Client: The site on this DUF7352 domain-containing protein from Bacillaceae mixes greasy side chains with aspartates and a lysine, many of them on loops. How does an antibody cover the hydrophobic parts while accommodating the charges?

The target is: MKSIFKYNLKLVLTQNLELPEGAKVLSVANQKDQLVLWAIVDPKVKEMDDYTVVIGTTGDPLLDTASYMDFIGTVMFDNDTFVAHVFCEKL

The starting Fv is: VH: QVQLVQSGAEVKKPGASVKVSCKASGYTPTVYFINWVRQAPGQGLEWMGEIPMNINYTYYDEKFQGRVTMTRDTSISTAYMELSRLRSDDTAVYYCARTEHLFALEALYWGQGTTVTVSS VL: DIQMTQSPSFLSASVGDRVTITCRASQSIDIFLAWYQQKPEKAPKRLIYKASTLDSGVPSRFSGSGSGTEFTLTISSLQPEDFATYYCQQSVSEPRTFGQGTKLEIK

The predicted pose of the binder on its target:
């Protein structure tokens, strides 16, 4: 049986995220000023996979590795004046 | 011109806490980070953590987890760093440093530093 | 954590000399490296960000280069005001670690 779990992300250039093996990353959003990521997971799976999450902002330099990663979504903060573009890749 | 003004020097005993303030003046964009960096006498710079001024997020270096709290009051453009359970090796100058905006991640503006002395 | 290693830790040089300080990262940080100058009892001052971009008001004798894991700060002709301690810092990921510093002294 699989479920959709929420994971909190930091607003930083790069970060590590651990998800249960076999997870499927779905989307990102701003939930009450928190950057969140949802994924389909099997809650019974104990093995963890490492993912890299990269965030870029519109008009700023983007880490080279982000151009090879899956784009997950765009999230806005601060009355839409701060725009974060989120990329994710399993390591 | 952006200026960061920090609170004054503190002398503390081991086991106490210290709270350092950092007030920004001048142009303030809607999103930026305040970093906290310390420097023990004769030593290099040590990054402690960061807090954005207008979104709900903090990060502390793991060596300070459980002892450091970073907060802010955006209405007065002030960030705070509190370090608890002080030890003699926490004696240092504590700097606040500000990025230009969120993903200009390198600190550009620095406060004057706050000397914290921990002695029995 | 990404470790930043500077070399040399200590450098003695004369006014007019060309000096080079290196900074090595334990893993790729792309171009997200800054160089700071710090004089005794003063806050650090940023000189260079994104590996090679000079801050406003920084003399052109300062230059930075590198990407990935190897970076250099060069001062083409040392001036008396350049005797200070220099630090690199990576900004790719938390914690945003500093190098241990390079103290540049007058010979």
């Amino acid at each position: 049986m699989k479920s959709i779990f929420k994971y909190n992300l930091k607003l930083v250039l790069t970060q590590n995220l651990e998800l249960p093996e076999g997870a499927k990353v779905l989307s990102v959003a701003n939930q009450k000023d928190q950057l969140v990521l949802w994924a389909i997971v099997d809650p019974k799976v104990k093995e963890m996979d490492d993912y890299t999450v990269v965030i870029g902002t519109t008009g700023d330099p983007l880490l080279d590795t982000a151009s090879y990663m899956d784009f997950i979504g765009t999230v806005m903060f601060d009355n839409d004046t701060f725009v974060a573009h989120v990329f994710c890749e399993k390591l | 011109q952006v200026q960061l003004v920090q609170s004054g020097a503190e002398v503390k005993k081991p086991g106490a806490s210290v709270k350092v303030s950092c007030k920004a003046s001048g142009y303030t964009p809607t999103v930026y980070f305040i970093n906290w960096v310390r420097q023990a006498p004769g030593q290099g710079l040590e990054w402690m953590g960061e807090i954005p001024m207008n979104i709900n997020y903090t990060y502390y270096d793991e060596k300070f987890q459980g002892r450091v709290t970073m907060t802010r009051d955006t209405s007065i453009s002030t960030a705070y760093m509190e370090l608890s359970r002080l030890r003699s090796d926490d004696t240092a100058v504590y700097y606040c440093a500000r990025t230009e905006h969120l993903f200009a991640l390198e600190a550009l503006y620095w406060g004057q530093g706050t000397t914290v002395t921990v002695s029995s | 954590d990404i470790q930043m290693t500077q070399s040399p830790s200590f450098l003695s040089a004369s006014v007019g000399d060309r000096v080079t300080i290196t900074c090595r990262a334990s893993q790729s940080i792309d171009i997200f490296l800054a160089w700071y100058q710090q004089k005794p009892e003063k806050a650090p001052k940023r000189l260079i960000y994104k590996a090679s971009t000079l801050d406003s008001g920084v003399p052109s004798r300062f230059s930075g280069s590198g990407s990935g894991t190897e970076f250099t700060l060069t001062i083409s002709s040392l001036q008396p005001e350049d005797f200070a301690t220099y630090y690199c810092q990576q900004s790719v990921s938390e914690p945003r670690t500093f190098g241990q510093g390079t103290k540049l002294e007058i010979k």

Consultant: We can compare each mutation with the parent, the best design so far. Structures and binding effects alike are computed, not measured. Numbering runs sequentially along each chain, and antibody residues are marked heavy or light.

Client: For the first trial, imagine changing only F to L at light position 32. How does affinity compare?

Consultant: Predicted affinity is lower, so the parent stays. Light F32 lies against target L13, P61 and L63. The leucine variant cannot be placed reliably, so its contacts are unknown, but a smaller side chain plausibly covers this hydrophobic patch less well.

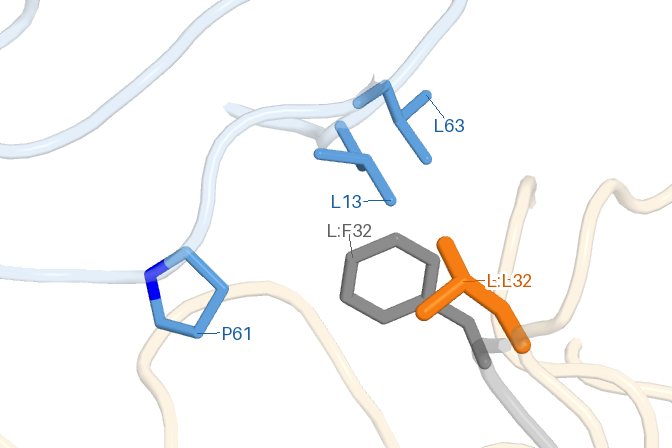
F to L at light position 32, with the old side chain gray, the new one orange, and target L13, P61 and L63 blue. Each close-up shows one of several predicted models, with close polar atoms joined by dashes; the text follows the consensus of the predictions, so the two can differ.

Client: Tell me what P to F at heavy position 52 does.

Consultant: It raises predicted affinity and gives a new parent. Proline makes no consistent contact, whereas phenylalanine reaches target L11 and F82, probably filling unused hydrophobic space. Heavy Y57 and light S93 also gain hydrogen bonds to the target backbone, and heavy I55 replaces heavy V31 against target D78.

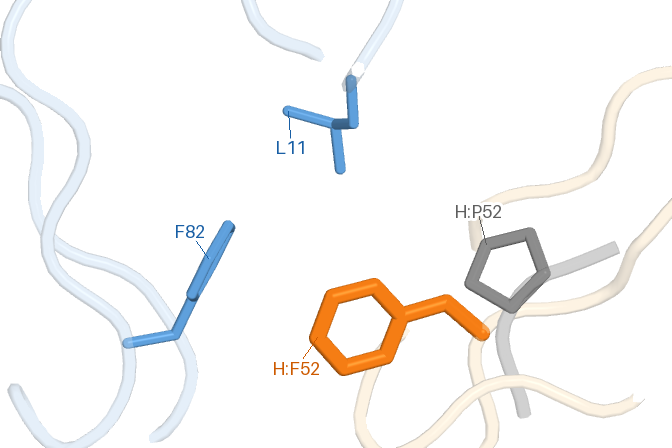
P to F at heavy position 52, with target L11 and F82.

Client: Describe the change from E to Y at light position 94.

Consultant: Predicted affinity rises, and the mutation is kept. Glutamate touches target V12 and has a backbone hydrogen bond with target K10. Tyrosine rests against both and bonds to the backbone of target L11. The ring may suit lysine's long hydrocarbon stem, outweighing the loss of heavy Y57's contact with that lysine and light S93's hydrogen bond.

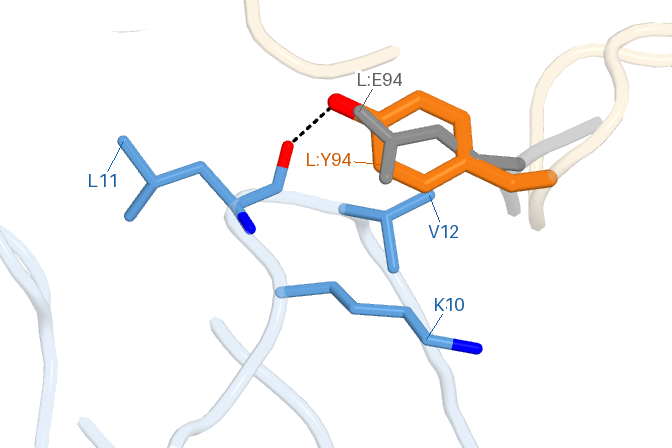
E to Y at light position 94, with target K10, L11 and V12.

Client: Suppose the only difference is I to F at heavy position 55.

Consultant: Expected affinity is lower than the parent's, so isoleucine stays. It contacts target D33, F77 and D78, and phenylalanine adds target L11 and F82. Those extra contacts do not explain the decline, though the ring may fit awkwardly beside heavy F52.

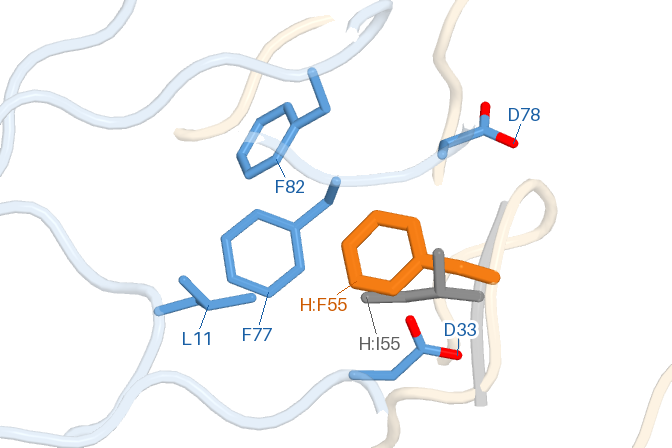
I to F at heavy position 55, with target L11, D33, F77, D78 and F82.

Client: What does D to M at light position 30 do?

Consultant: It lowers predicted affinity sharply, and the parent stands. Both residues touch target L63, and methionine removes a negative charge near target D64, which ought to help. The contacts leave this unexplained. In the starting design the aspartate bonds to the backbone of target D64, hinting at a polar role, but this parent does not show that bond.

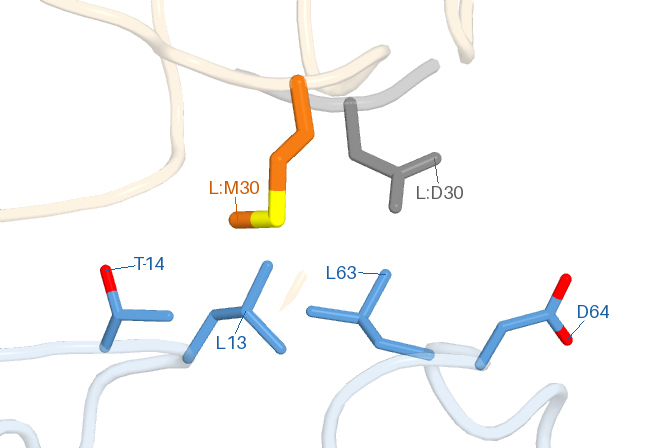
D to M at light position 30, with target L13, T14, L63 and D64.

Client: How does affinity change with Y to H at heavy position 57?

Consultant: Predicted affinity falls, so tyrosine remains. Both rings touch target L11, but histidine trades the hydrogen bond to that residue's backbone for one to the backbone of target D33. Light Y94 also loses its contact with target K10 and its bond to target L11. A looser hold on this loop probably outweighs new light-chain contacts with target L63 and D64.

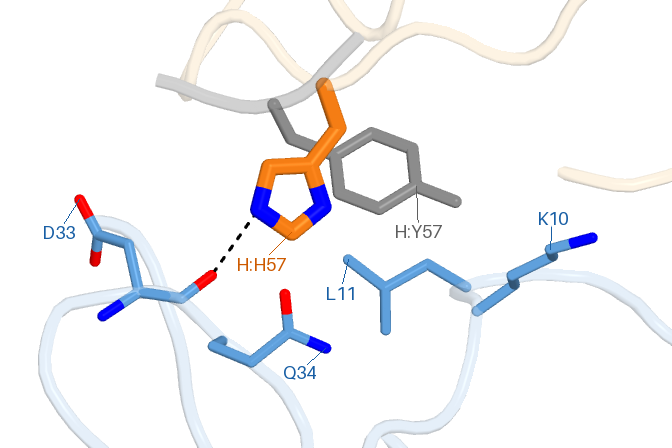
Y to H at heavy position 57, with target K10, L11, D33 and Q34.

Client: Imagine a trial with only F to G at heavy position 103. How does it compare?

Consultant: Modelled affinity is higher, making this the parent. Phenylalanine contacts target L13, D60 and P61, while glycine only grazes L13. Lost contacts cannot explain a gain, but removing the ring or freeing the backbone may let the loop settle better.

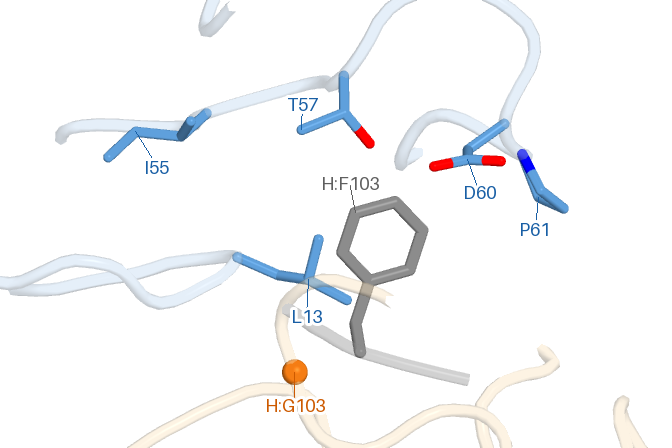
F to G at heavy position 103, with target L13, I55, T57, D60 and P61.

Client: Tell me what R to F at light position 96 does.

Consultant: It raises predicted affinity and is carried forward. Arginine only brushes target L11 and V12, whereas phenylalanine sits against V12. A neutral ring probably suits these nonpolar neighbours better than a charge that needs water or a partner.

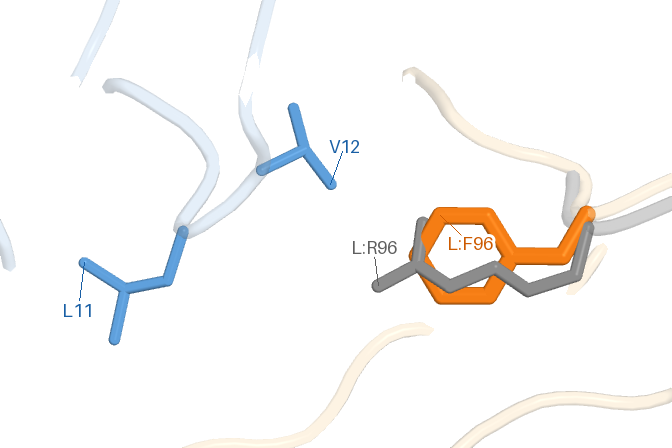
R to F at light position 96, with target L11 and V12.

Client: Describe the effect of S to G at light position 91.

Consultant: Predicted affinity holds steady, and the parent is retained. Either residue scarcely reaches target L13, so the serine hydroxyl appears to contribute little.

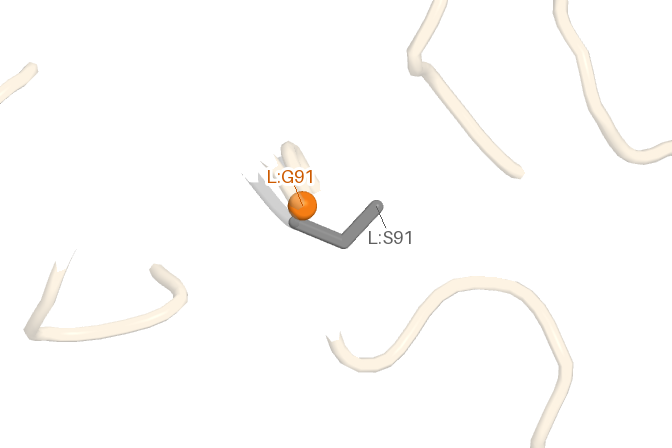
S to G at light position 91, with no target residue near enough to draw.

Client: How would a version with H to S at heavy position 101 compare?

Consultant: Computed affinity is comparable, so histidine stays. It hydrogen-bonds to target D60, which serine hardly reaches. That bond may be worth little more than the bonds to water it replaces.

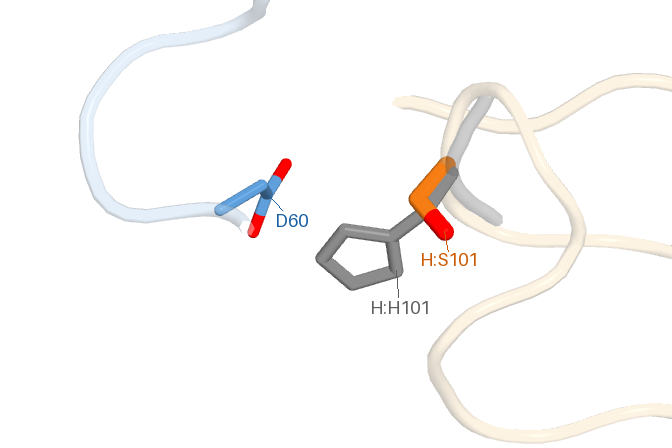
H to S at heavy position 101, with target D60.

Client: What does N to D at heavy position 56 do?

Consultant: It leaves predicted affinity about the same, and asparagine stays. A backbone hydrogen bond shifts from target D33 to target Q34. Because the contact uses the backbone, the side chain's charge may matter little.

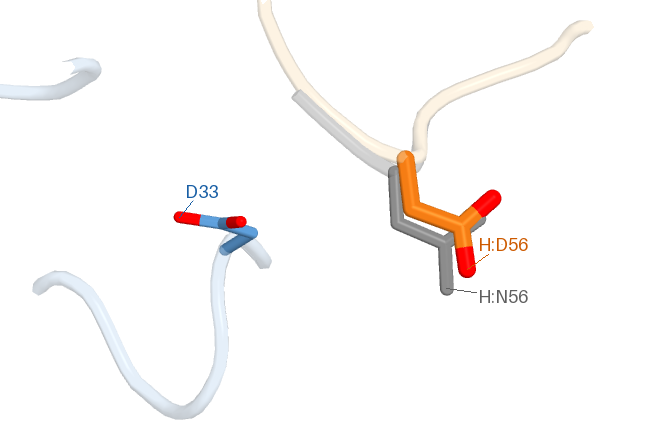
N to D at heavy position 56, with target D33.

Client: Describe the change from N to R at heavy position 54.

Consultant: Predicted affinity holds roughly level, so the parent stands. Both residues lie against target D78, with arginine replacing a hydrogen bond by a salt bridge. The cost of desolvating and ordering arginine may cancel the added attraction.

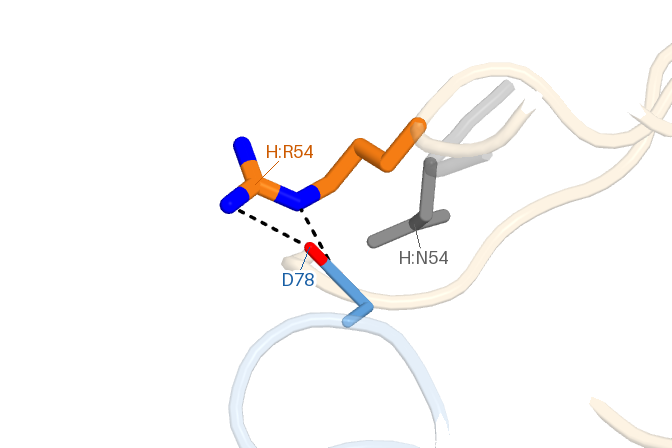
N to R at heavy position 54, with target D78.

Client: Imagine the parent with Y to M at light position 94.

Consultant: Expected affinity is lower, so tyrosine is retained. Methionine keeps the contact with target V12 but loses target K10, and new contacts from heavy Y57 and L102 apparently do not compensate. Since tyrosine also outranks glutamate, a broad ring spanning both target residues seems useful.

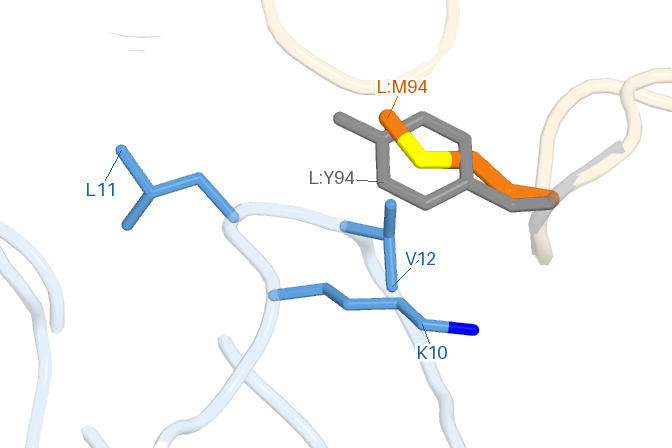
Y to M at light position 94, with target K10, L11 and V12.

Client: Tell me what H to A at heavy position 101 does.

Consultant: It leaves modelled affinity essentially unchanged and is not adopted. Alanine gives up the hydrogen bond to target D60, as serine does, again suggesting that the bond is dispensable.

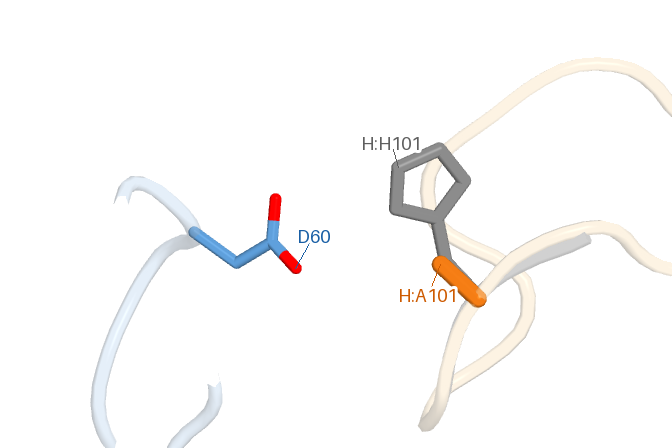
H to A at heavy position 101, with target D60.

Client: How does affinity respond to V to T at heavy position 31?

Consultant: Predicted affinity holds steady, and valine stays. Both side chains rest against target F82, so their shared branched shape may matter more than their polarity.

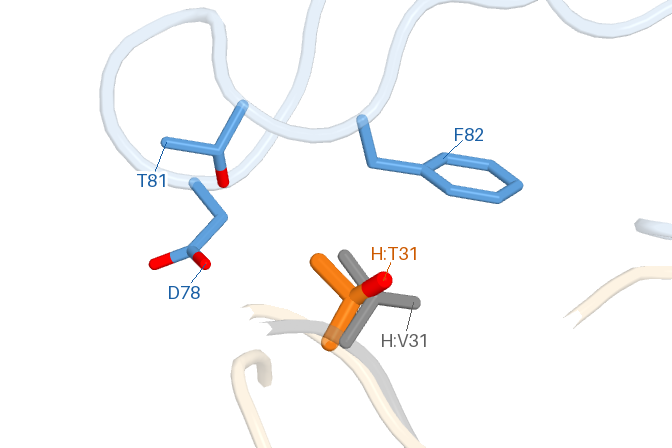
V to T at heavy position 31, with target D78, T81 and F82.

Client: Which design is best overall?

Consultant: The one combining P to F at heavy position 52, F to G at heavy position 103, E to Y at light position 94 and R to F at light position 96. It is predicted to bind far better than the start, with a confidently modelled interface.

Its sequence is: VH: QVQLVQSGAEVKKPGASVKVSCKASGYTPTVYFINWVRQAPGQGLEWMGEIFMNINYTYYDEKFQGRVTMTRDTSISTAYMELSRLRSDDTAVYYCARTEHLGALEALYWGQGTTVTVSS VL: DIQMTQSPSFLSASVGDRVTITCRASQSIDIFLAWYQQKPEKAPKRLIYKASTLDSGVPSRFSGSGSGTEFTLTISSLQPEDFATYYCQQSVSYPFTFGQGTKLEIK

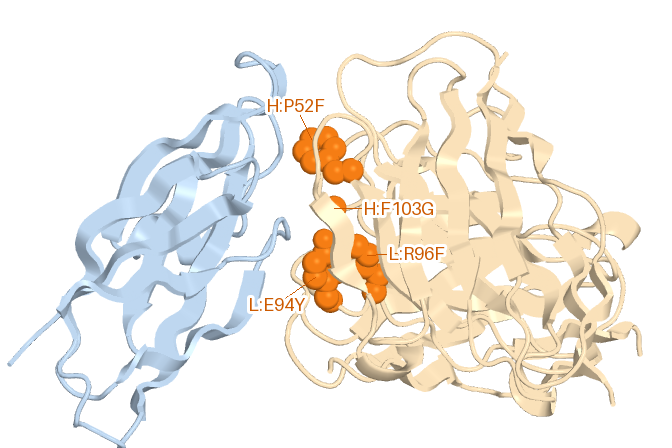
The whole final complex, with the target pale blue, the binder pale orange and side chains that differ from the start as orange spheres.

Client: So what does this target want from a binder?

Consultant: The predictions favor aromatic rings over its hydrophobic patches: heavy F52 on target L11 and F82, light Y94 on target K10 and V12, light F96 on target V12, and light F32 on target L13, P61 and L63. They also favor heavy Y57, which bonds to the backbone of target L11, and aspartate at light 30, despite the like charge nearby. Glycine is preferred at heavy 103, beside heavy L102, which covers target L11, L13, T57 and F82 in the final design.

Heavy 31, 54, 56 and 101 and light 91 tolerate the mutations tried, without clear gain. The predictions argue against phenylalanine at heavy 55 or 103, histidine at heavy 57, giving up the rings at light 32 or 94, and above all methionine at light 30.